User: The target is a bacterial acyl carrier protein.
Target sequence: MDRNEIFEKVKKVFVEEFELDGNQIKKESHIFEELGLDSLDSVDLIVALEKEFNFKIDRAKDGPVITQIRTIEDILNYIESKKQSL
Starting nanobody, numbered sequentially: QVQLQESGGGLVQAGGSLRLSCAASGSSLSNYAVGWYRQAPGKQREFVAISGRRVIEYAGSVKGRFTISRDNAKNTVYLQMNSLEPEDTAVYYCNVWEGFVEYWGQGTQVTVSA

Folding the sequences together gives this model.
């Protein structure tokens, strides 16, 4: 799964779960400050990403990386790091 | 800023129940995603339950036995633990999510005897 395909799937999650306009979603978009999510949305977003990409986030192990996520591109980088070797 | 204090742990026989509480101060819990985690000796901290805006999830090993809930008036999160098993023995931690940053309580010990 290439990075453009990952981006389209991430965009789909934001559009469907948080009713955003897909045209406003850019790789550099800030999740909270620009896209308008709040701290209650954080878990809903994580769960939606797990479902879309069919993986489970190990919050105990990945906590430091997750706490640094600010932009859509940060999400893309995280998902790429969790892609399984096939 | 937010401070968390767990309580309600203790010793209970297998098949028993406990309710853990996580009292918050410094901020309202109604604005945060909240969760419960546990750590047995020599193991990594593991996920138990989490509550966001619309999502509630449980670890498979506790689903159907444990229930996360909130009481916004008391600024407190609960974990109702039923049908306890010796394998549930651990220190239980609550946390909150501010954005993706986690704030943790100090933990409360739960010991389930056979």
């Amino acid at each position: 799964m290439d990075r453009n395909e990952i981006f389209e799937k991430v965009k789909k999650v934001f559009v469907e779960e948080f009713e955003l306009d897909g045209n406003q979603i850019k790789k550099e978009s800030h999740i909270f400050e620009e896209l308008g999510l709040d701290s209650l949305d954080s878990v809903d977003l994580i769960v939606a990403l797990e479902k879309e990409f069919n993986f489970k986030i190990d919050r105990a192990k990945d906590g430091p990386v997750i706490t640094q996520i600010r932009t859509i591109e940060d999400i893309l980088n995280y998902i790429e790091s969790k892609k399984q070797s096939l | 800023q937010v401070q968390l204090q767990e309580s309600g742990g203790g010793l209970v026989q297998a098949g028993g129940s406990l309710r853990l509480s996580c009292a918050a101060s410094g901020s309202s819990l109604s604005n945060y995603a909240v969760g419960w985690y546990r750590q047995a000796p020599g193991k990594q901290r593991e996920f138990v339950a989490i509550s966001g805006r619309r999502v509630i999830e449980y670890a498979g090993s506790v689903k159907g036995r444990f229930t996360i809930s909130r009481d916004n008036a008391k600024n407190t999160v609960y974990l109702q633990m039923n049908s306890l098993e010796p394998e549930d023995t651990a220190v239980y931690y609550c946390n909150v999510w501010e954005g993706f940053v986690e704030y943790w309580g100090q933990g409360t010990q739960v010991t389930v005897s056979a």

Advisor: All structures and effects on binding here are model predictions, untested by any assay.

User: The binder's Val101, in CDR3, only grazes the target's Thr67. Does V101I favour binding or disfavour it?

Advisor: Neither, the predictions suggest. The longer isoleucine packs against Thr67, and the binder's Asn31 gains a backbone hydrogen bond with the target's Leu40, but these apparently add little. Valine stays.

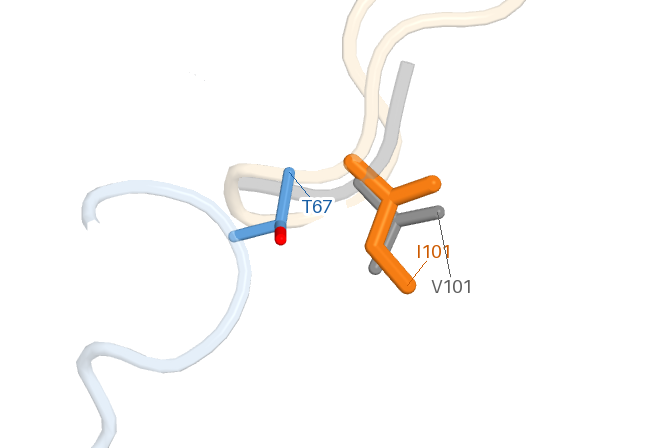
V101I beside the target's Thr67, with the old side chain gray, the new one orange and target residues blue. Each close-up shows one of several predicted models, with close polar atoms joined by dashes; the discussion ignores those that don't recur across predictions.

User: In CDR1, Tyr32 lightly brushes the target's Ser39 and Leu40. How does the Y32R candidate compare with the parent sequence in affinity?

Advisor: It is predicted to outperform it. Arg32 packs on Ser39, while the binder's Asn31 bonds to the Leu40 backbone and its Val55 meets the target's Val43. A flexible, positive side chain may suit this acidic neighbourhood. Y32R joins the parent sequence.

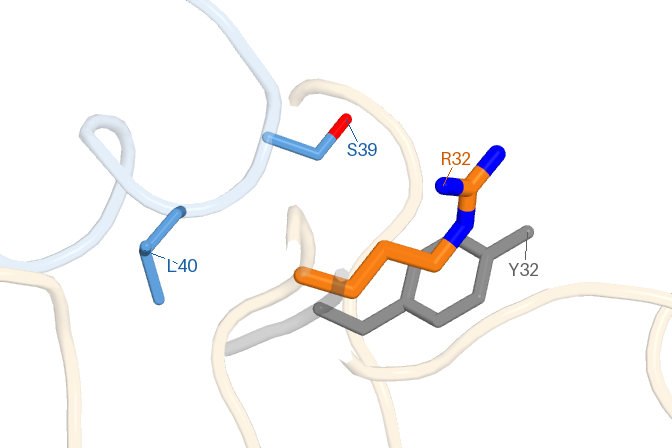
Y32R with the target's Ser39 and Leu40.

User: Arg54, in CDR2, forms a salt bridge with the target's Glu17 and hydrogen-bonds to its backbone, while its own backbone bonds to the target's Asp44. Is R54Y likely to reinforce the interaction?

Advisor: No, it is likely left as is. Tyrosine gives up Glu17 but keeps the backbone bond to Asp44, so the arginine side chain seems dispensable. The substitution is not kept.

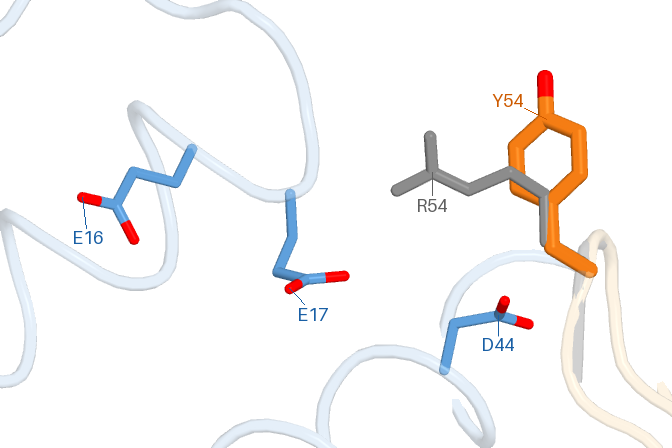
R54Y with the target's Glu16, Glu17 and Asp44.

User: Glu98, in CDR3, makes only glancing contact with the target's Ser39. Can the E98S candidate out-bind the parent sequence?

Advisor: No, it is predicted to fall far short. Serine finds no stable partner, and the binder's Arg32 slips off Ser39. Glu98 might hold the neighbouring loops in shape, but its target contacts don't explain so large a loss.

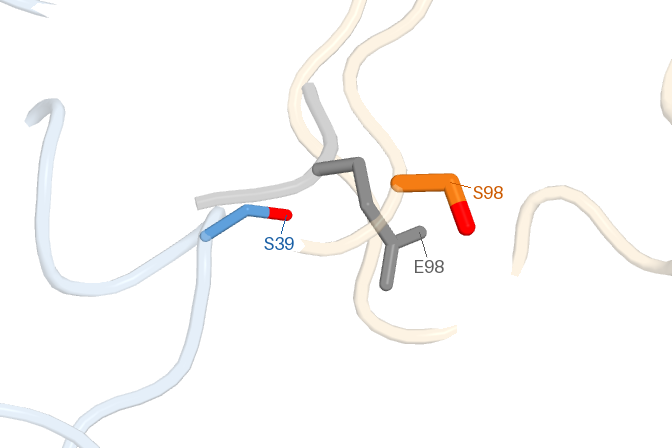
E98S with the target's Ser39.

User: Arg53, in CDR2, forms salt bridges with the target's Asp38 and Asp41, packs on Leu40, and bonds through its backbone to Leu40 and Asp44. Label R53N as gain, loss or neutral for binding.

Advisor: Neutral, by prediction. Asparagine drops the salt bridges but hydrogen-bonds to Asp41 and keeps the Leu40 and Asp44 contacts. The binder's Tyr37 also gains a hydrogen bond to the target's Arg59. Positive charge looks optional here, though arginine stays.

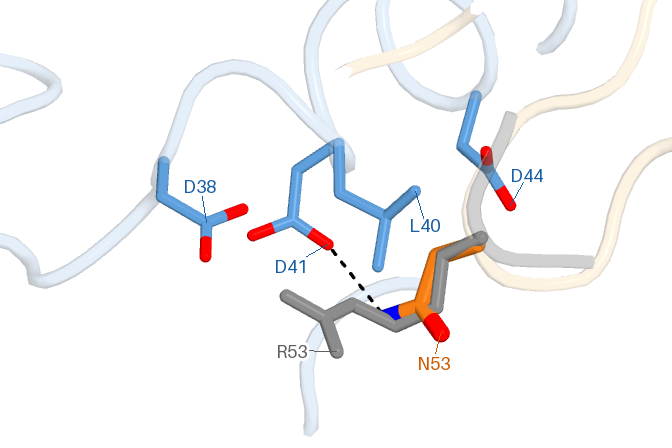
R53N with the target's Asp38, Leu40, Asp41 and Asp44.

User: Phe100, in CDR3, nestles among the target's Phe32, Ser42, Leu45, Ile46, Ile66 and Ile69. Predict which way F100L shifts affinity.

Advisor: Downward; affinity likely drops. Leucine no longer reaches Leu45 or Ile66, and the binder's Arg32 leaves Ser39. A new salt bridge from its Arg54 to the target's Asp44 does not compensate. Leucine probably underfills this largely hydrophobic pocket.

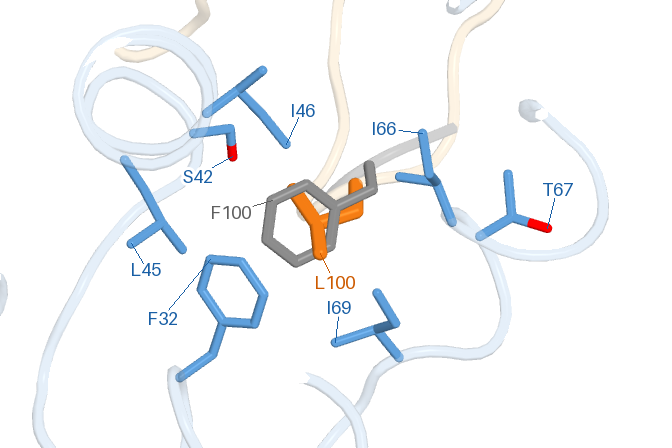
F100L amid the target's Phe32, Ser42, Leu45, Ile46, Ile66, Thr67 and Ile69.

User: Back at the binder's Arg53, which pairs with the target's Asp38 and Asp41, does R53K favour binding or disfavour it?

Advisor: It disfavours it in the model. Lysine keeps the Asp41 salt bridge and the Leu40 and Asp44 contacts, but misses Asp38. Asparagine misses Asp38 too, without penalty, so the contacts leave this drop unexplained. Preserving charge is evidently not enough.

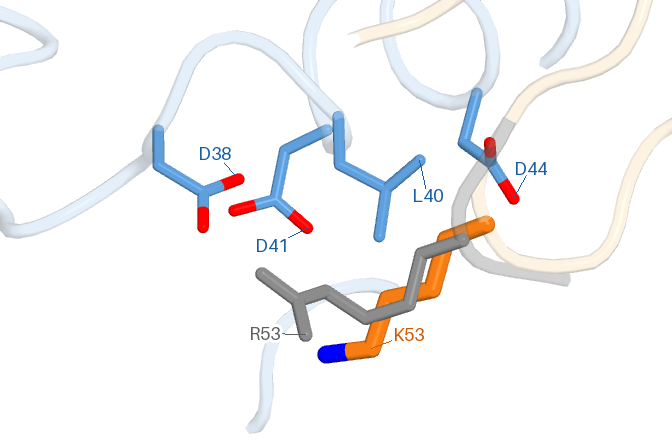
R53K with the target's Asp38, Leu40, Asp41 and Asp44.

User: Glu102, in CDR3, scarcely reaches the target's Arg59. How does E102Y compare with the parent sequence?

Advisor: Its predicted affinity falls well below the parent's. Tyrosine hydrogen-bonds to the Arg59 backbone and packs on the target's Gly63. Elsewhere, the binder's Arg54 gains a salt bridge to Asp44 and its Val55 leaves Val43. The ring may be too bulky here, though the contacts show no clear cause.

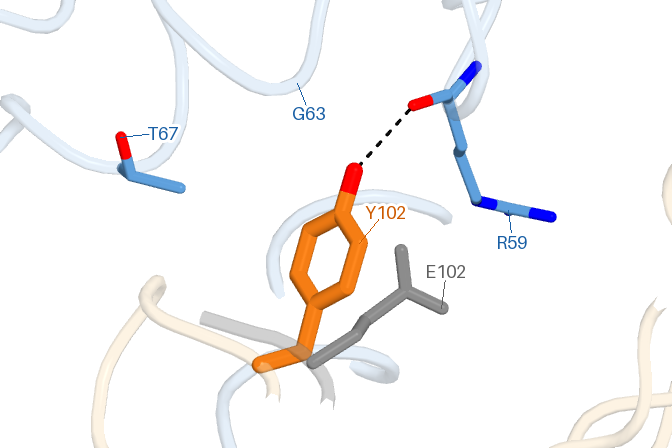
E102Y with the target's Arg59, Gly63 and Thr67.

User: The backbone of Gly99, in CDR3, hydrogen-bonds to the target's Ser39 and Ser42. Is G99M likely to reinforce the interaction?

Advisor: No, it is likely undermined. Methionine packs on the target's Phe32, but both serine bonds disappear. CDR1 also loses its backbone-to-backbone bonds with Ser39 and Leu40, making other bonds to Ser39 instead. This hydrophobic side chain seems to unsettle the grip on that target loop.

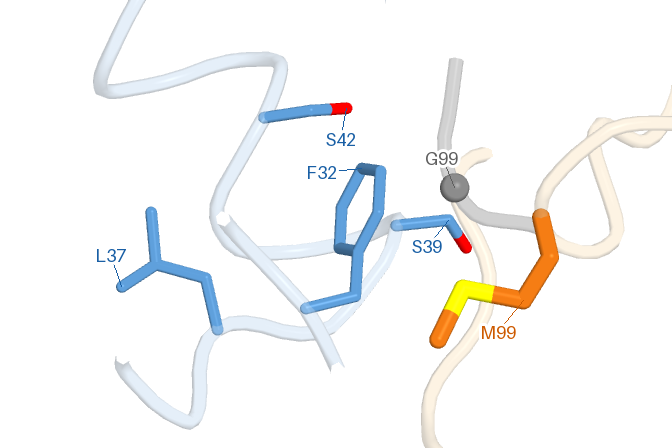
G99M with the target's Phe32, Leu37, Ser39 and Ser42.

User: The binder's Phe100 occupies the pocket that includes the target's Phe32, Ile46 and Ile69. Can F100W out-bind the parent sequence?

Advisor: No, it falls short in the predictions. Tryptophan keeps all the pocket contacts, adds Thr67 and hydrogen-bonds to the Ile69 backbone, yet the binder's Arg32 loses Ser39. The larger ring may fit only at a cost to the surrounding interface.

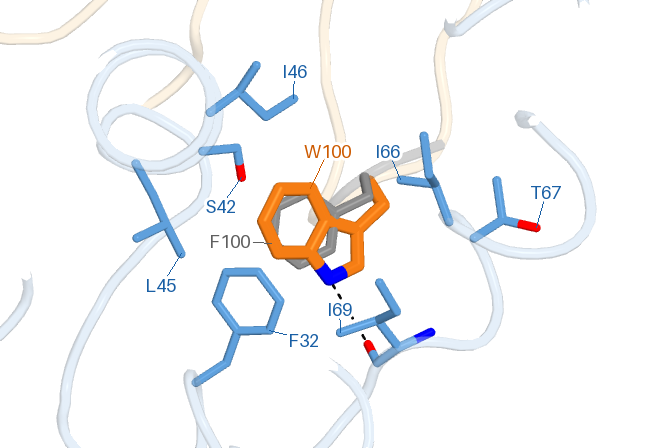
F100W amid the target's Phe32, Ser42, Leu45, Ile46, Ile66, Thr67 and Ile69.

User: Gly52, in CDR2, just skims the target's Leu40, Val43 and Asp44. Is G52I a gain, a loss or neutral?

Advisor: A large predicted loss. The model cannot place this candidate reliably on the target. Glycine probably lets CDR2 lie close against the helix carrying Val43 and Asp44, leaving no room for a branched side chain.

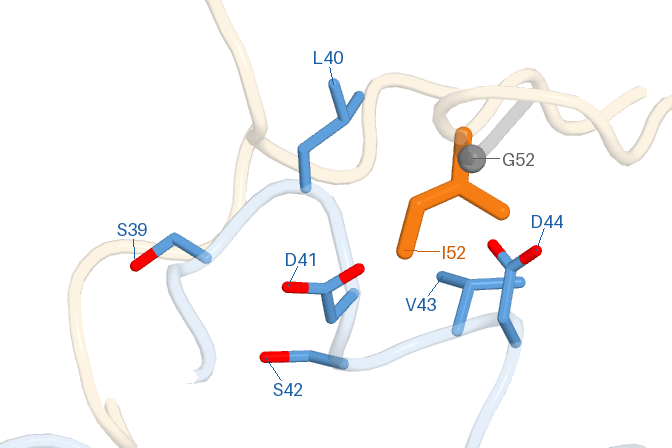
G52I overlaid on the parent's pose, with the target's Ser39 through Asp44.

User: Returning to the binder's Gly99 and its backbone bonds to the target's Ser39 and Ser42, which way does G99N shift affinity?

Advisor: Sharply downward, by prediction. Asparagine keeps those bonds, adds a side-chain bond to Ser39 and packs on the target's Phe32, while the binder's Arg32 loses Ser39. It may compete with Arg32 for that serine, but the contacts hardly account for the size of the drop.

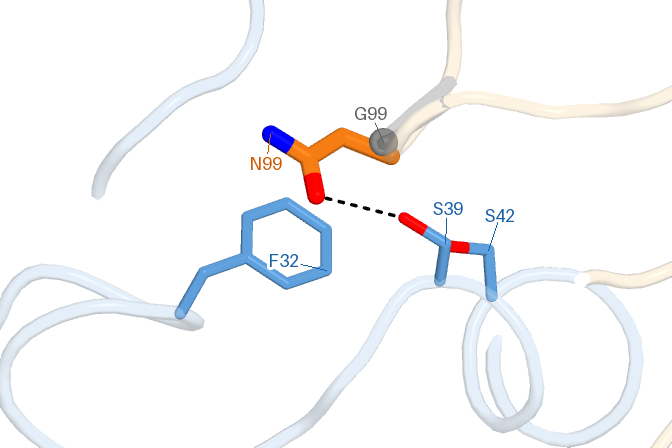
G99N with the target's Phe32, Ser39 and Ser42.

User: Ala33, in CDR1, shares a backbone hydrogen bond with the target's Ser39 and rests on its Val43. Does A33L favour binding or disfavour it?

Advisor: It strongly disfavours predicted binding, and no trustworthy bound arrangement emerges. The backbone bond requires a close approach, so there is probably space for little more than a methyl group.

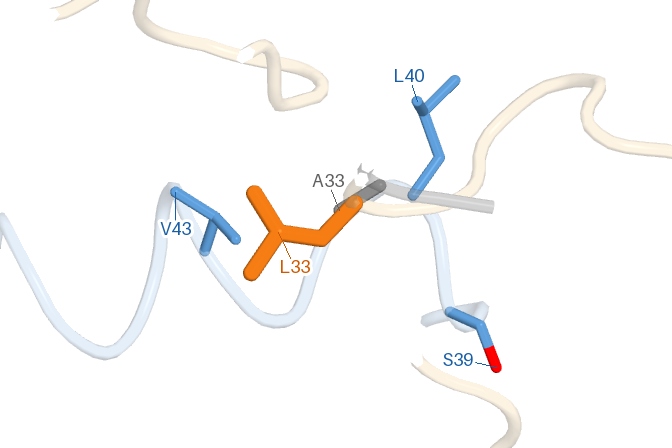
A33L superposed on the parent's pose, with the target's Ser39, Leu40 and Val43.

User: Val55, in CDR2, lies against the target's Val43, Asp44 and Val47, and its backbone bonds to Asp44. How does V55Y compare with the parent sequence?

Advisor: It is expected to bind less well. Tyrosine retains only Val47, losing the other packing and the backbone bond. The ring probably pushes CDR2 away from the helix.

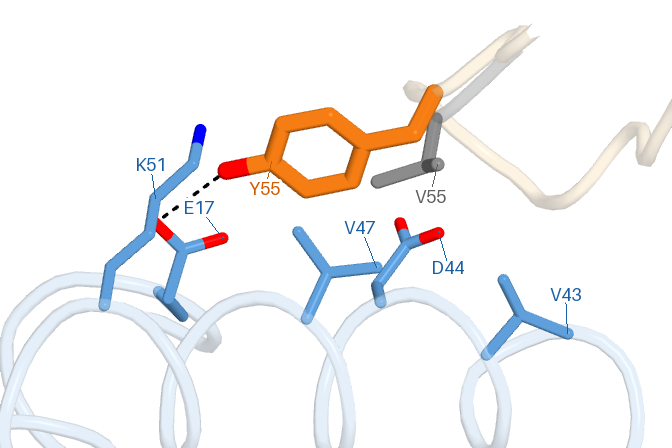
V55Y with the target's Glu17, Val43, Asp44, Val47 and Lys51.

User: At that same Val55, against the target's Val43, Asp44 and Val47, is V55W likely to reinforce the interaction?

Advisor: No, it is likely undermined severely. The model settles on no dependable complex. Together with tyrosine, this suggests that the penalty grows with side-chain bulk.

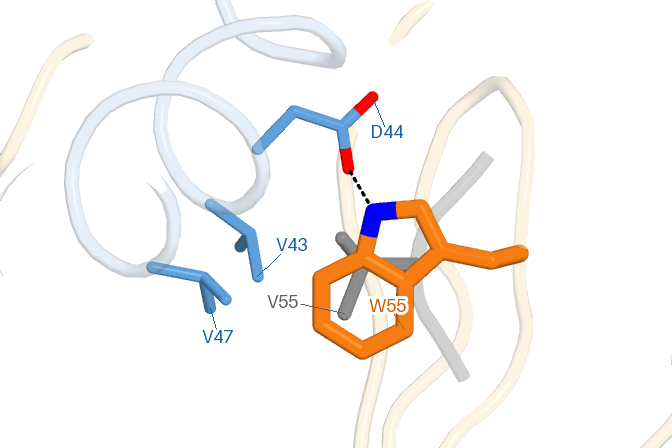
V55W with the target's Val43, Asp44 and Val47.

User: The binder's Phe100 reaches the target's Leu45 and Ile66 along with the rest of its pocket. Can F100A out-bind the parent sequence?

Advisor: No, it is predicted to fall short. Alanine merely brushes the target's Thr67 and Arg70. CDR1 loses its backbone-to-backbone bonds, while the framework's Tyr37 and Phe47 meet the target's Ala60 and Arg59, respectively. The binder appears to shift without its aromatic anchor.

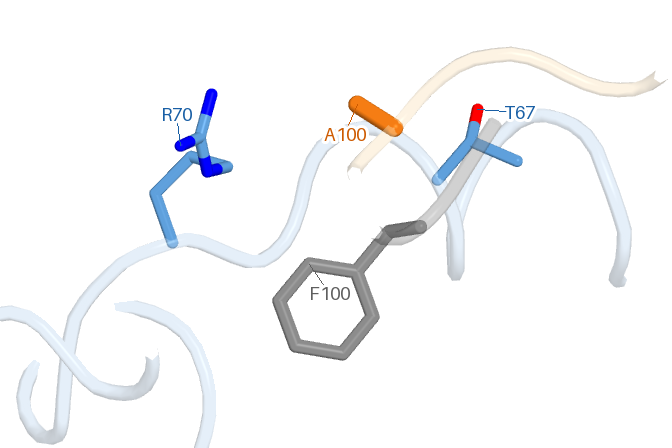
F100A with the parent laid onto the candidate's pose, near the target's Thr67 and Arg70.

User: The binder's Glu102 has only its faint contact with the target's Arg59. Label E102Q as gain, loss or neutral.

Advisor: A predicted gain. Glutamine hydrogen-bonds to the Arg59 backbone. The binder's Glu57 forms a salt bridge with Arg59, and its Tyr37 and Trp104 pack on the target's Ala60, although Val55 leaves Val43. Tyrosine also bonds to that backbone, so the benefit may come from a slim, neutral amide letting the framework settle against this loop. E102Q is carried forward.

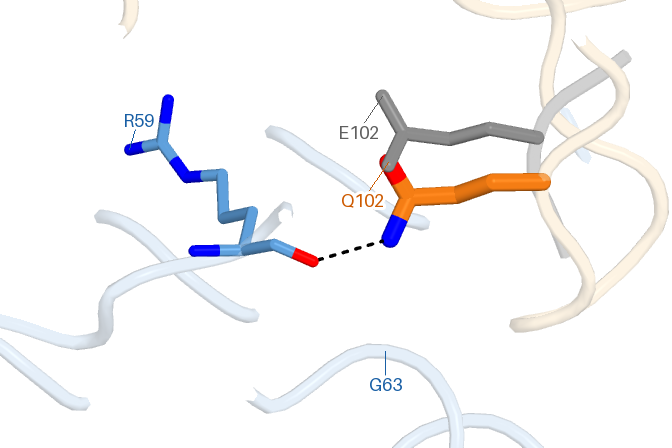
E102Q with the target's Arg59 and Gly63.

User: On this new parent sequence, Ala33 still bonds to the target's Ser39 backbone and touches Val43. Predict the direction in which A33D shifts affinity.

Advisor: Downward; affinity likely falls. Aspartate packs on the target's Leu40 and Val43 and bonds to the Val43 backbone, but the Ser39 bond and the binder's Arg32 packing are lost. Its charge also sits near the target's Asp44, probably adding repulsion to crowding.

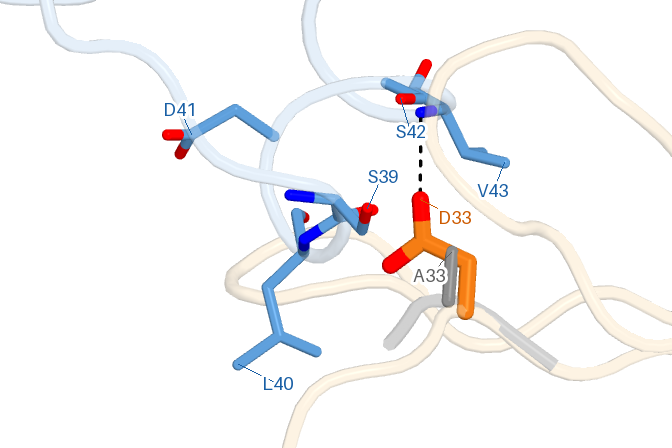
A33D with the target's Ser39 through Val43.

User: The binder's Gly99 still bonds through its backbone to the target's Ser39 and Ser42. Does G99E favour binding or disfavour it?

Advisor: It favours it, according to the model. Glutamate keeps both bonds, packs on the target's Phe32 and forms a salt bridge with its Arg70, despite lying near its Glu33. Methionine and asparagine also reach Phe32, so the salt bridge and the undisturbed CDR1 contacts are likelier explanations, though those candidates lack E102Q. G99E is kept.

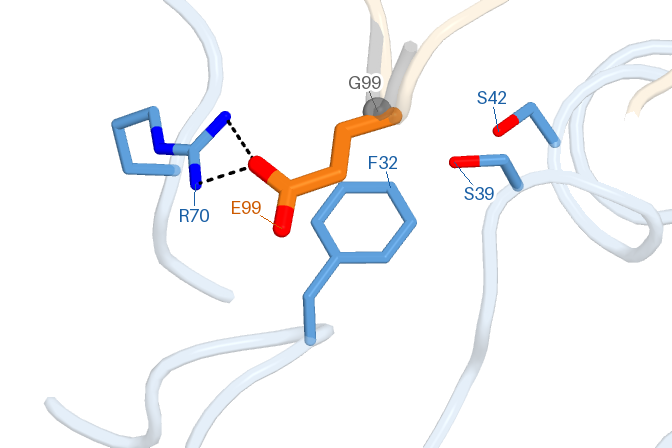
G99E with the target's Phe32, Ser39, Ser42 and Arg70.

User: Which design is best overall?

Advisor: Y32R+E102Q+G99E, which has a confidently modelled interface and is predicted to bind far better than the starting nanobody.
Its sequence: QVQLQESGGGLVQAGGSLRLSCAASGSSLSNRAVGWYRQAPGKQREFVAISGRRVIEYAGSVKGRFTISRDNAKNTVYLQMNSLEPEDTAVYYCNVWEEFVQYWGQGTQVTVSA

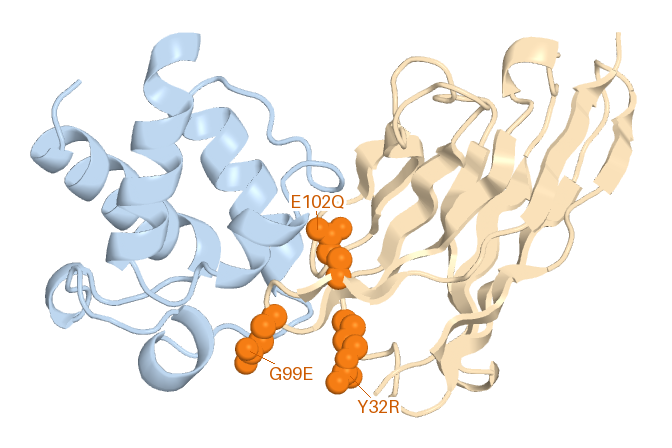
The final complex, with the target pale blue, the binder pale orange and the changed side chains as orange spheres.

User: What does this target want from a binder?

Advisor: The predictions favour phenylalanine at binder position 100, filling the pocket around the target's Phe32, Ile46, Ile66 and Ile69; smaller and larger replacements both do worse. Nearby, the binder's Trp97 covers the target's Val43, Ile46 and Arg59, though no candidate varies it.

Backbone hydrogen bonds from binder positions 31, 33, 53, 54, 55 and 99 hold the target's stretch from Ser39 to Asp44. That close fit favours small side chains at the binder's Ala33, Gly52 and Val55. Around it, the model prefers arginine at 32 against Ser39, glutamate at 99 reaching Arg70, and glutamine at 102 beside the Arg59 backbone. The binder's Glu98 is worth preserving despite its slight contact, whereas asparagine at 53, tyrosine at 54 and isoleucine at 101 are tolerated.

The predictions argue against bulk at 33, 52, 55 and 102, negative charge at 33, lysine at 53, and methionine or asparagine at 99. They also caution against adding contacts at the expense of the CDR1 hold on the target's Ser39, which slips in many of the weaker candidates.